# Fitting a nanobody to an AraC family regulator

A tyrosine at the end of a helix, just before a glycine-isoleucine loop, is the landmark of this site. The target is an AraC family transcriptional regulator from Cytophagales, possibly a single domain of it, and the binder is a nanobody. All structures and binding effects described here come from computation, and none has been measured.

Target sequence: MQSAPKNQPTRLYERYRQLIKAHLTDLVKGDAETMLDIEDFADQLCVHPTHLTNTVKAVTGTSACGVFQLEIGHVAKKLLTDRTRTVQEVAMQLDFEPSQFTKWFKRIYGITPKAFRQGQILKS

Starting nanobody: EVQLVESGGGVVQPGGSLRLSCVASRITFPILLMAWYRQTPGNQRDWLATIEVSGTTYYADSVKGRFTVSRDNAKNTVYLQMNSLRPEDTALYYCRDVLNDYWGQGTLVTVSS

Structure prediction before any mutation:
Amino acid sequence: MQSAPKNQPTRLYERYRQLIKAHLTDLVKGDAETMLDIEDFADQLCVHPTHLTNTVKAVTGTSACGVFQLEIGHVAKKLLTDRTRTVQEVAMQLDFEPSQFTKWFKRIYGITPKAFRQGQILKS
Amino acid sequence: EVQLVESGGGVVQPGGSLRLSCVASRITFPILLMAWYRQTPGNQRDWLATIEVSGTTYYADSVKGRFTVSRDNAKNTVYLQMNSLRPEDTALYYCRDVLNDYWGQGTLVTVSS
């Protein structure tokens, strides 16, 4: 009878992703007011932040912060397709200062949030 | 550490086509967010296209309709198909692991008659 120790890093990573998604859902709904950081997620997972970061890097090749940023990006893109919100409202819903949101989004995706929204409208 | 190697550059006539490859090695899982850039002498690197691990893509207006980014996750490879090439597309082309901010060495594309 043998434990599966190599499955534990994957399990920690998947729990991390689920906490991110739950937090972002709460943030979008207004049930949370501020964006959590890596230390907050590590506390919820009952691990040291270094262990979380090392595990995520080992499983994905990407830092825990990078994985979090990608999940934020998926939510941001979804919110940007909702024509009832301005780009500024999307930024503030995700606890960004609007100018920082624009710089961050462009750094991740190469285009501004406004250009992304316009591209989605034209494709439909 | 991840290693990115671009290839497929060369000399082509205007209106021609090239396909660039970016092979990622020393990784266990596919890179989550990959992008293509190009650089001409004396200028900063210009963003061209981004592709997510899911296959979702984004393009700069300057190349939309002419360039297509794609990926084969089983081969840890991202491609840039370049069609209808113009002299102003002459540049050194780079791939980038966006979330980890790691760059390849580049591959040269020259478009001349």
């Amino acid at each position: 009878m043998q434990s599966a120790p190599k499955n534990q890093p994957t399990r920690l990573y998947e729990r991390y992703r689920q906490l991110i998604k739950a937090h972002l859902t709460d943030l979008v709904k207004g049930d949370a007011e501020t964006m959590l950081d890596i230390e907050d997620f590590a506390d919820q997972l009952c691990v040291h932040p270094t262990h979380l970061t090392n595990t995520v890097k080992a499983v994905t090749g990407t830092s825990a912060c990078g994985v979090f940023q990608l999940e934020i990006g998926h939510v941001a893109k979804k919110l940007l397709t909702d024509r009832t919100r301005t780009v500024q409202e999307v930024a503030m819903q995700l606890d960004f200062e609007p100018s920082q949101f624009t710089k961050w989004f462009k750094r991740i995706y190469g285009i501004t949030p406004k250009a992304f929204r316009q591209g989605q409208i034209l494709k439909s | 550490e991840v290693q990115l190697v671009e290839s497929g550059g060369g000399v082509v006539q205007p209106g021609g086509s090239l396909r660039l490859s970016c092979v990622a090695s020393r990784i266990t899982f596919p890179i989550l967010l990959m992008a293509w850039y190009r650089q001409t002498p004396g200028n900063q690197r210009d963003w061209l296209a981004t592709i997510e691990v899911s296959g979702t893509t984004y393009y700069a207006d300057s190349v939309k309709g002419r360039f297509t980014v794609s990926r084969d996750n089983a081969k840890n490879t991202v491609y840039l198909q370049m069609n209808s090439l113009r002299p102003e597309d002459t540049a050194l082309y780079y791939c980038r692991d966006v979330l980890n901010d790691y760059w390849g060495q580049g591959t040269l594309v020259t478009v001349s008659s």

Numbering runs sequentially along each chain, without an antibody scheme, and mutations are always in the binder.

The landmark is the target's Tyr109, which the binder's framework Trp47 and CDR2 Tyr58 both touch. Binder Tyr58 and Glu52 also engage target Lys77. Binder Leu32, Leu33, Val98 and Leu99 cover a patch that includes target Leu70 and Ile108, while binder Phe29 and Asn100 meet the stretch from target Val59 to Gly61. This design is the first lead.

## 1. Tyr58His + Tyr59Phe

Swapping in Tyr58His + Tyr59Phe is predicted to leave the nanobody a weaker binder. In CDR2, Tyr58 hydrogen-bonds to target Lys77 and lies against both that residue and Tyr109. The shorter histidine only grazes them and target Phe116, and the pose shifts, taking binder Leu99 off target Gly66.

Position 59 has no steady contact with either side chain. Histidine is therefore the likelier cause, though the pair does not prove it. The starting design remains the current lead.

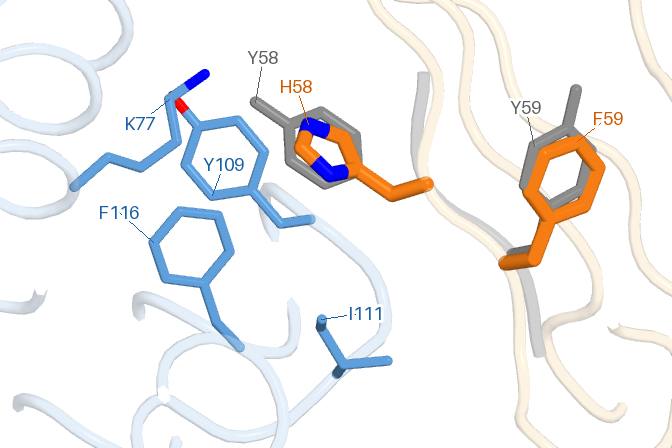
Tyr58His + Tyr59Phe near target Lys77, Tyr109, Ile111 and Phe116, with old side chains gray, new ones orange and target residues blue. Each close-up shows one of several predicted models, with close polar atoms joined by dashes; the text counts only contacts that most of the models share.

## 2. Asn100Ser

In the model, the Asn100Ser variant seems to bind less strongly than the current lead. The CDR3 asparagine hydrogen-bonds to the backbone of target Gly61, whereas serine finds no lasting partner, probably because it is too short. A new bond from binder Thr28 to the backbone of target Ala58 does not compensate, and Asn100 stays.

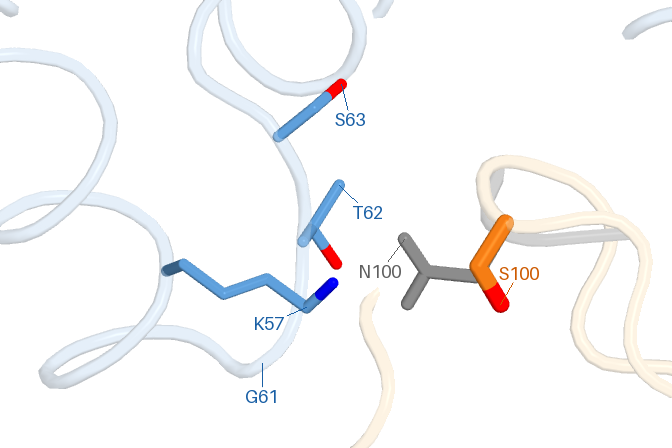
Asn100Ser with target Lys57, Gly61, Thr62 and Ser63.

## 3. Leu33Tyr

Predicted affinity following Leu33Tyr falls sharply relative to the current lead. Leu33, in CDR1, rests on target Ile108, but the tyrosine variant cannot be placed reliably on the target. A long, rigid ring may simply be too large for this position. The mutation is dropped.

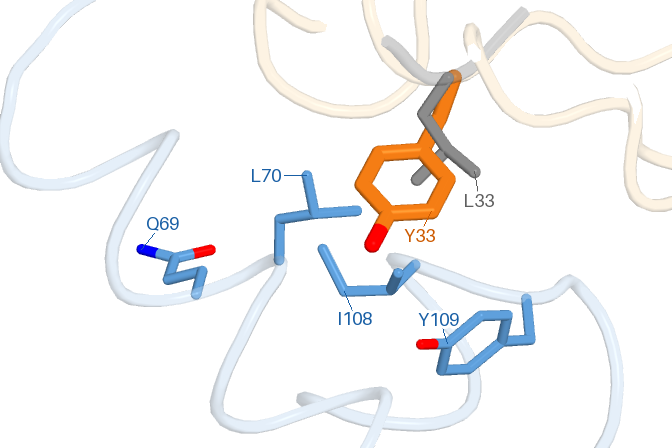
Leu33Tyr with target Gln69, Leu70, Ile108 and Tyr109.

## 4. Pro30Glu + Ser54Asp

Pro30Glu + Ser54Asp is worth a look, because it improves predicted binding. Position 30 in CDR1 only brushes target Thr60 before and after, and position 54 in CDR2 makes no steady contact. Next door, binder Phe29 trades target Val59 for Gly61.

These contacts do not explain the gain. Added negative charge or a freer CDR1 backbone might contribute, but neither mutation can be credited alone. Both enter the current lead.

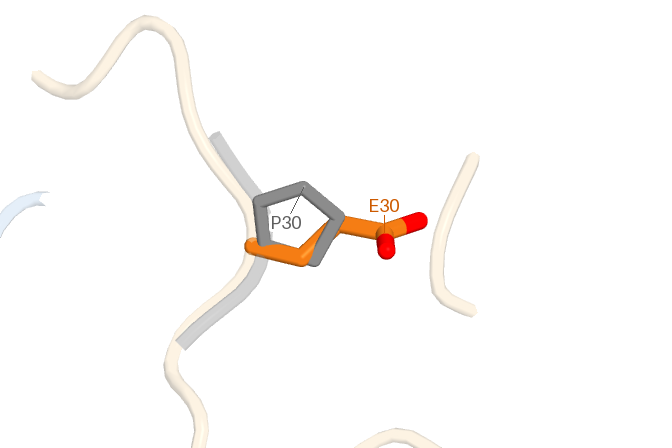
Pro30Glu, with no target residue close enough to be drawn.

## 5. Leu33Val

Introducing Leu33Val is expected to make the nanobody a stronger binder. Leucine packs against target Ile108, while the smaller valine touches it and target Leu70 only lightly. Elsewhere, binder Leu99 reaches Ile108 and binder Thr50 settles onto target Tyr109, although binder Glu52 loses its hydrogen bond to target His74.

A compact side chain here plausibly lets its neighbours sit closer, which also fits the result with tyrosine. Val33 is carried forward.

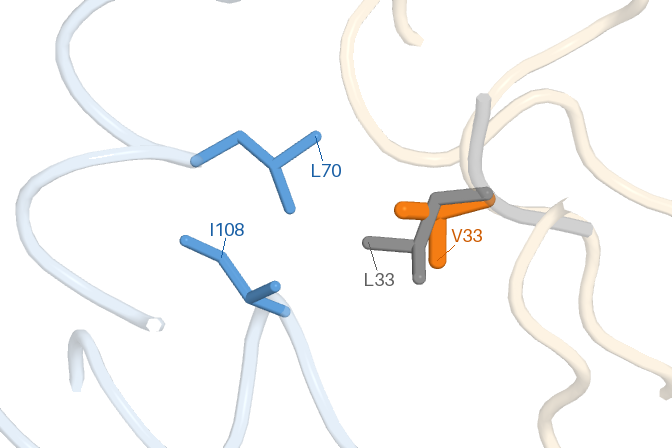
Leu33Val with target Leu70 and Ile108.

## 6. Arg96Asn

The Arg96Asn variant appears, by prediction, to bind about as strongly as the current lead. Arg96 in CDR3 puts a positive charge near target Arg107. Asparagine removes that pairing and makes no steady contact of its own. Any repulsion is presumably mild or offset by something else the arginine provides, and the lead keeps Arg96.

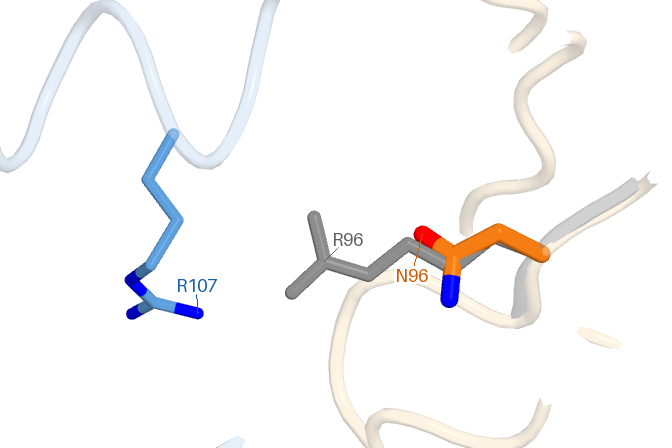
Arg96Asn with target Arg107.

## 7. Thr50Leu

With the current lead as reference, computed affinity after Thr50Leu decreases steeply. Thr50 in CDR2 both packs against target Tyr109 and hydrogen-bonds to its backbone. Leucine keeps the packing but has no hydroxyl for the bond.

Binder Tyr58 also loses target Ile111, and new contacts with target Leu70, His74 and Lys77 do not make up the difference. A bulky nonpolar group probably covers a backbone atom that needs a polar partner. Thr50 is retained.

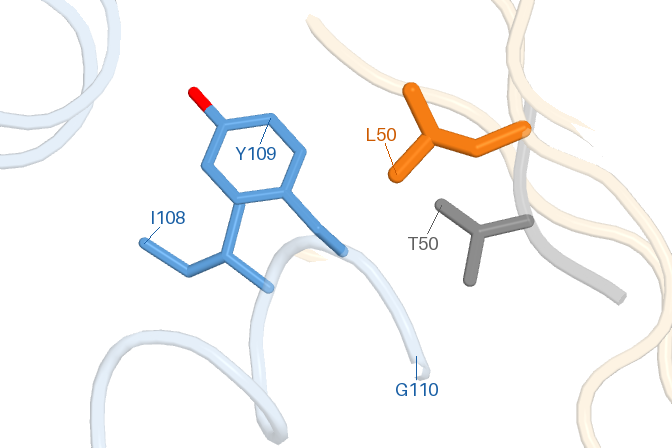
Thr50Leu with target Ile108, Tyr109 and Gly110.

## 8. Glu30Asp + Asn100Lys

Glu30Asp + Asn100Lys deserves attention, because it greatly impairs predicted binding. Aspartate gives up the faint contact between Glu30 and target Thr60. Lysine keeps the asparagine's bond to the target Gly61 backbone and its contact with Thr62, and adds packing on Gly61. Binder Leu99, however, leaves target Ile108.

Such modest changes do not readily account for so large a drop, and the two mutations cannot be separated. Neither is kept.

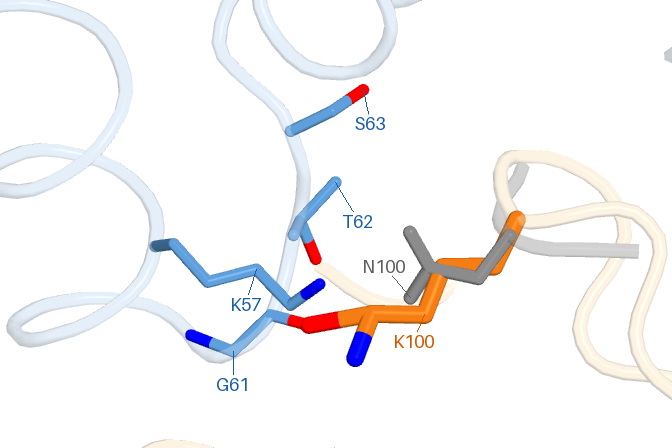
Asn100Lys with target Lys57, Gly61, Thr62 and Ser63.

## 9. Tyr59Phe

Swapping in Tyr59Phe alone should, by prediction, leave an equally good binder. Either ring in this CDR2 position just skims target Ile111, so the hydroxyl seems dispensable. Binder Leu99 loses target Ile108 without evident cost.

Although the background has changed, this supports histidine as the cause of the loss in variant 1. The current lead is unchanged.

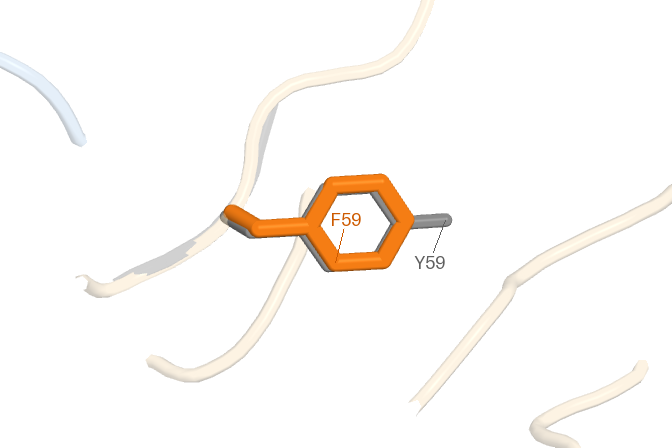
Tyr59Phe, with no target residue near enough to be drawn.

## 10. Leu99Tyr

It seems from the prediction that the Leu99Tyr variant binds far less strongly than the current lead. Leu99 in CDR3 fits among target Thr62, Gly66, Leu70 and Ile108. Tyrosine loses Thr62, but picks up target Gln69 and a hydrogen bond to the Leu70 backbone.

New contacts need not mean a better fit. Glycine's lack of a side chain leaves a hollow on the target helix, which probably suits leucine better than a long, flat ring. Leu99 stays.

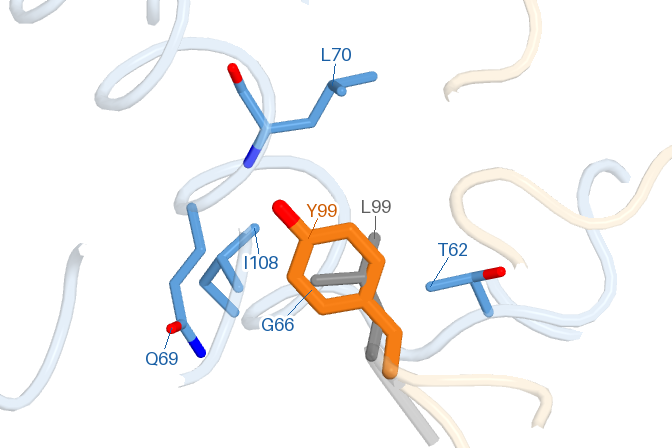
Leu99Tyr with target Thr62, Gly66, Gln69, Leu70 and Ile108.

## 11. Phe29Pro + Asn100Lys

Modelled affinity following Phe29Pro + Asn100Lys decreases against the current lead. Proline in CDR1 still touches target Thr60 and Gly61, as phenylalanine does, though it offers less surface. Lysine bonds to the Gly61 backbone and packs there, but loses target Thr62, and binder Leu99 again leaves target Ile108.

Both variants carrying Lys100 fare worse, which casts suspicion on it without isolating it. The pair is set aside.

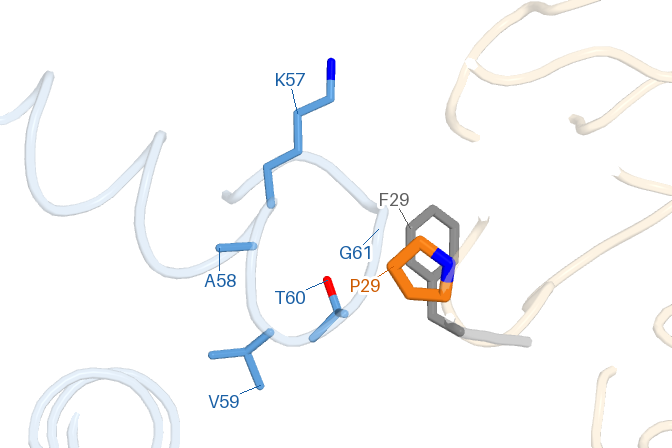
Phe29Pro with target Lys57, Ala58, Val59, Thr60 and Gly61.

## 12. Leu32Pro

Leu32Pro merits a look, because it strengthens computed binding. Leucine in this CDR1 position touches target Thr62 and Leu70, and proline keeps only Leu70. Meanwhile, binder Phe29 regains target Val59.

Proline restricts the backbone, so it may hold the loop in a shape that seats Phe29 better. Pro32 joins the current lead.

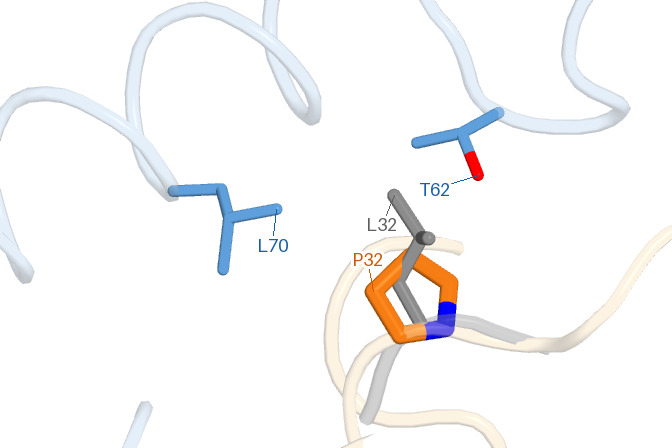
Leu32Pro with target Thr62 and Leu70.

## 13. Val98Thr

Putting in Val98Thr is predicted to leave binding about as good as before. Threonine resembles valine in shape and preserves the CDR3 contact with target Ile108. It adds a hydrogen bond to that residue's backbone, and its own backbone bonds to target Arg107.

Binder Asn100 moves from target Gly61 to Thr62 and Ser63, binder Leu99 loses Thr62, and binder Tyr58 loses its bond to target Lys77. Gains and losses appear to cancel, and Val98 remains.

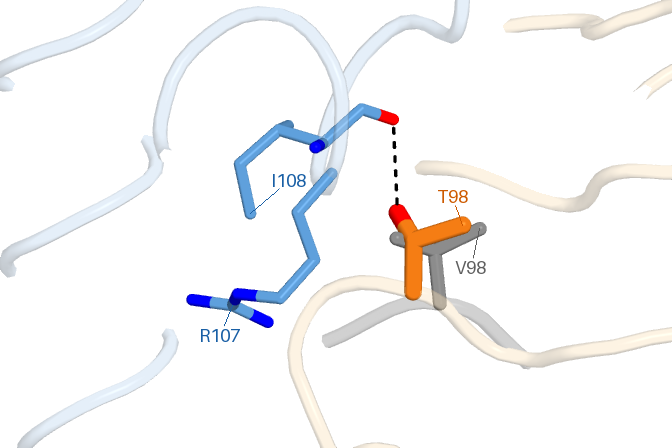
Val98Thr with target Arg107 and Ile108.

## 14. Leu99Gly

The Leu99Gly variant is modelled as binding much less strongly than the current lead. Glycine removes the side chain that links target Thr62, Gly66, Leu70 and Ile108, and no dependable pose emerges. An unfilled hollow and a floppier CDR3 are both plausible causes. Taken with the tyrosine result, this suggests a close requirement for size and shape, and leucine is kept.

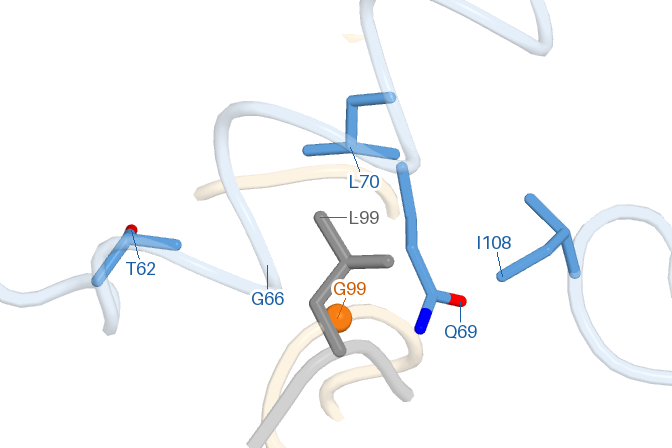
Leu99Gly with target Thr62, Gly66, Gln69, Leu70 and Ile108.

## 15. Phe29Leu + Val33Ala

Relative to the current lead, predicted affinity after Phe29Leu + Val33Ala drops heavily. Phe29 spreads across target Ala58, Val59, Thr60 and Gly61, while Val33 lightly touches target Leu70 and Ile108. With both CDR1 side chains reduced, the placement of the binder becomes uncertain.

Losing the broad ring may be responsible, or alanine may be too small to support its neighbours. Neither mutation is adopted.

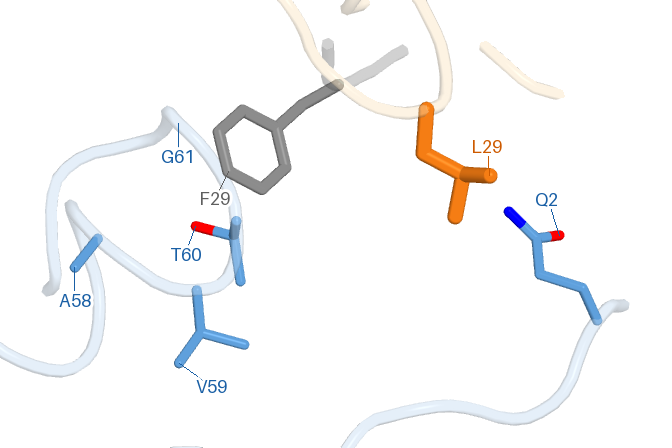
Phe29Leu, with the variant laid onto the earlier design's pose, beside target Gln2, Ala58, Val59, Thr60 and Gly61.

## 16. Tyr58Phe + Leu99Phe

Tyr58Phe + Leu99Phe is worth examining, because it severely impairs modelled binding. Tyr58 hydrogen-bonds to target Lys77 and lies on Tyr109, Ile111 and Phe116, and phenylalanine lacks the hydroxyl for that bond. Position 99 again receives a ring where leucine fits beside target Gly66 and Leu70.

The variant has no trustworthy pose. The tyrosine result at position 99 makes Phe99 a suspect, but the cost of Phe58 alone is unknown. The current lead stands.

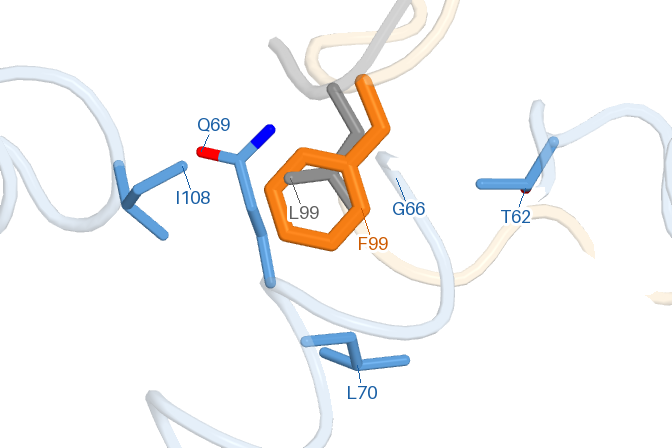
Leu99Phe with target Thr62, Gly66, Gln69, Leu70 and Ile108.

## 17. Tyr58Gln

Swapping in Tyr58Gln is expected to leave the nanobody a weaker binder. Glutamine keeps only the contact with target Ile111, losing Tyr109, Phe116 and the hydrogen bond to Lys77. As with histidine, polarity alone appears unable to replace tyrosine's combination of reach and aromatic surface. Tyr58 is retained.

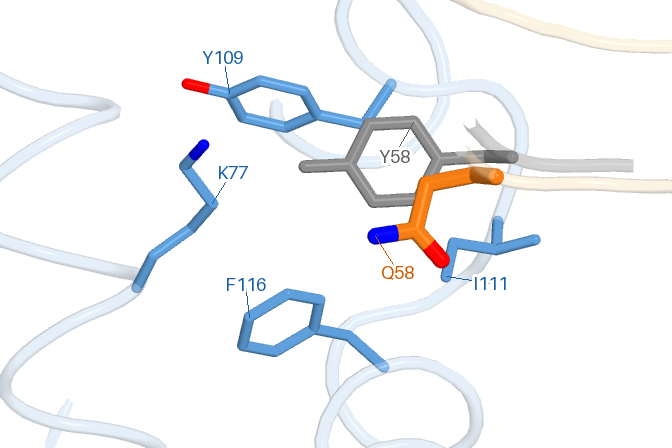
Tyr58Gln with target Lys77, Tyr109, Ile111 and Phe116.

## What this target wants from a binder

The best design is variant 12, which carries Pro30Glu + Leu32Pro + Leu33Val + Ser54Asp. It is predicted to bind far better than the starting nanobody, and its interface is modelled with confidence.

Final nanobody: EVQLVESGGGVVQPGGSLRLSCVASRITFEIPVMAWYRQTPGNQRDWLATIEVDGTTYYADSVKGRFTVSRDNAKNTVYLQMNSLRPEDTALYYCRDVLNDYWGQGTLVTVSS

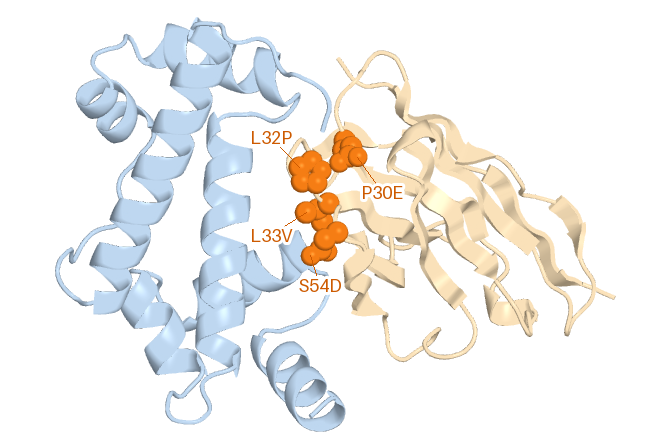
The final complex, with the target pale blue, the binder pale orange and the side chains that differ from the start shown as orange spheres.

Around target Tyr109, the predictions favor a small hydroxyl-bearing residue at binder position 50 to meet the backbone, and a tyrosine at 58 to cover the hydrophobic surface and reach target Lys77. Binder Glu52 forms a salt bridge with that lysine, and binder Trp47 covers target Gly110 and Ile111, though neither is tested by mutation.

At target Gly66, Leu70 and Ile108, they favor leucine at binder position 99, flanked by compact residues: proline at 32, valine at 33, and valine or threonine at 98. Along the target stretch from Ala58 to Ser63, they favor asparagine at binder position 100 for backbone hydrogen bonding and, on evidence from paired mutations only, phenylalanine at 29. The acidic pair at binder positions 30 and 54 helps in the model for unclear reasons, while positions 59 and 96 tolerate the replacements tried.

The predictions argue against rings at binder positions 33 and 99, glycine at 99, leucine at 50, smaller polar residues at 58, and serine or possibly lysine at 100. Overall, they favor keeping the main contact residues and making the CDR1 side chains at 32 and 33 compact enough to let them settle.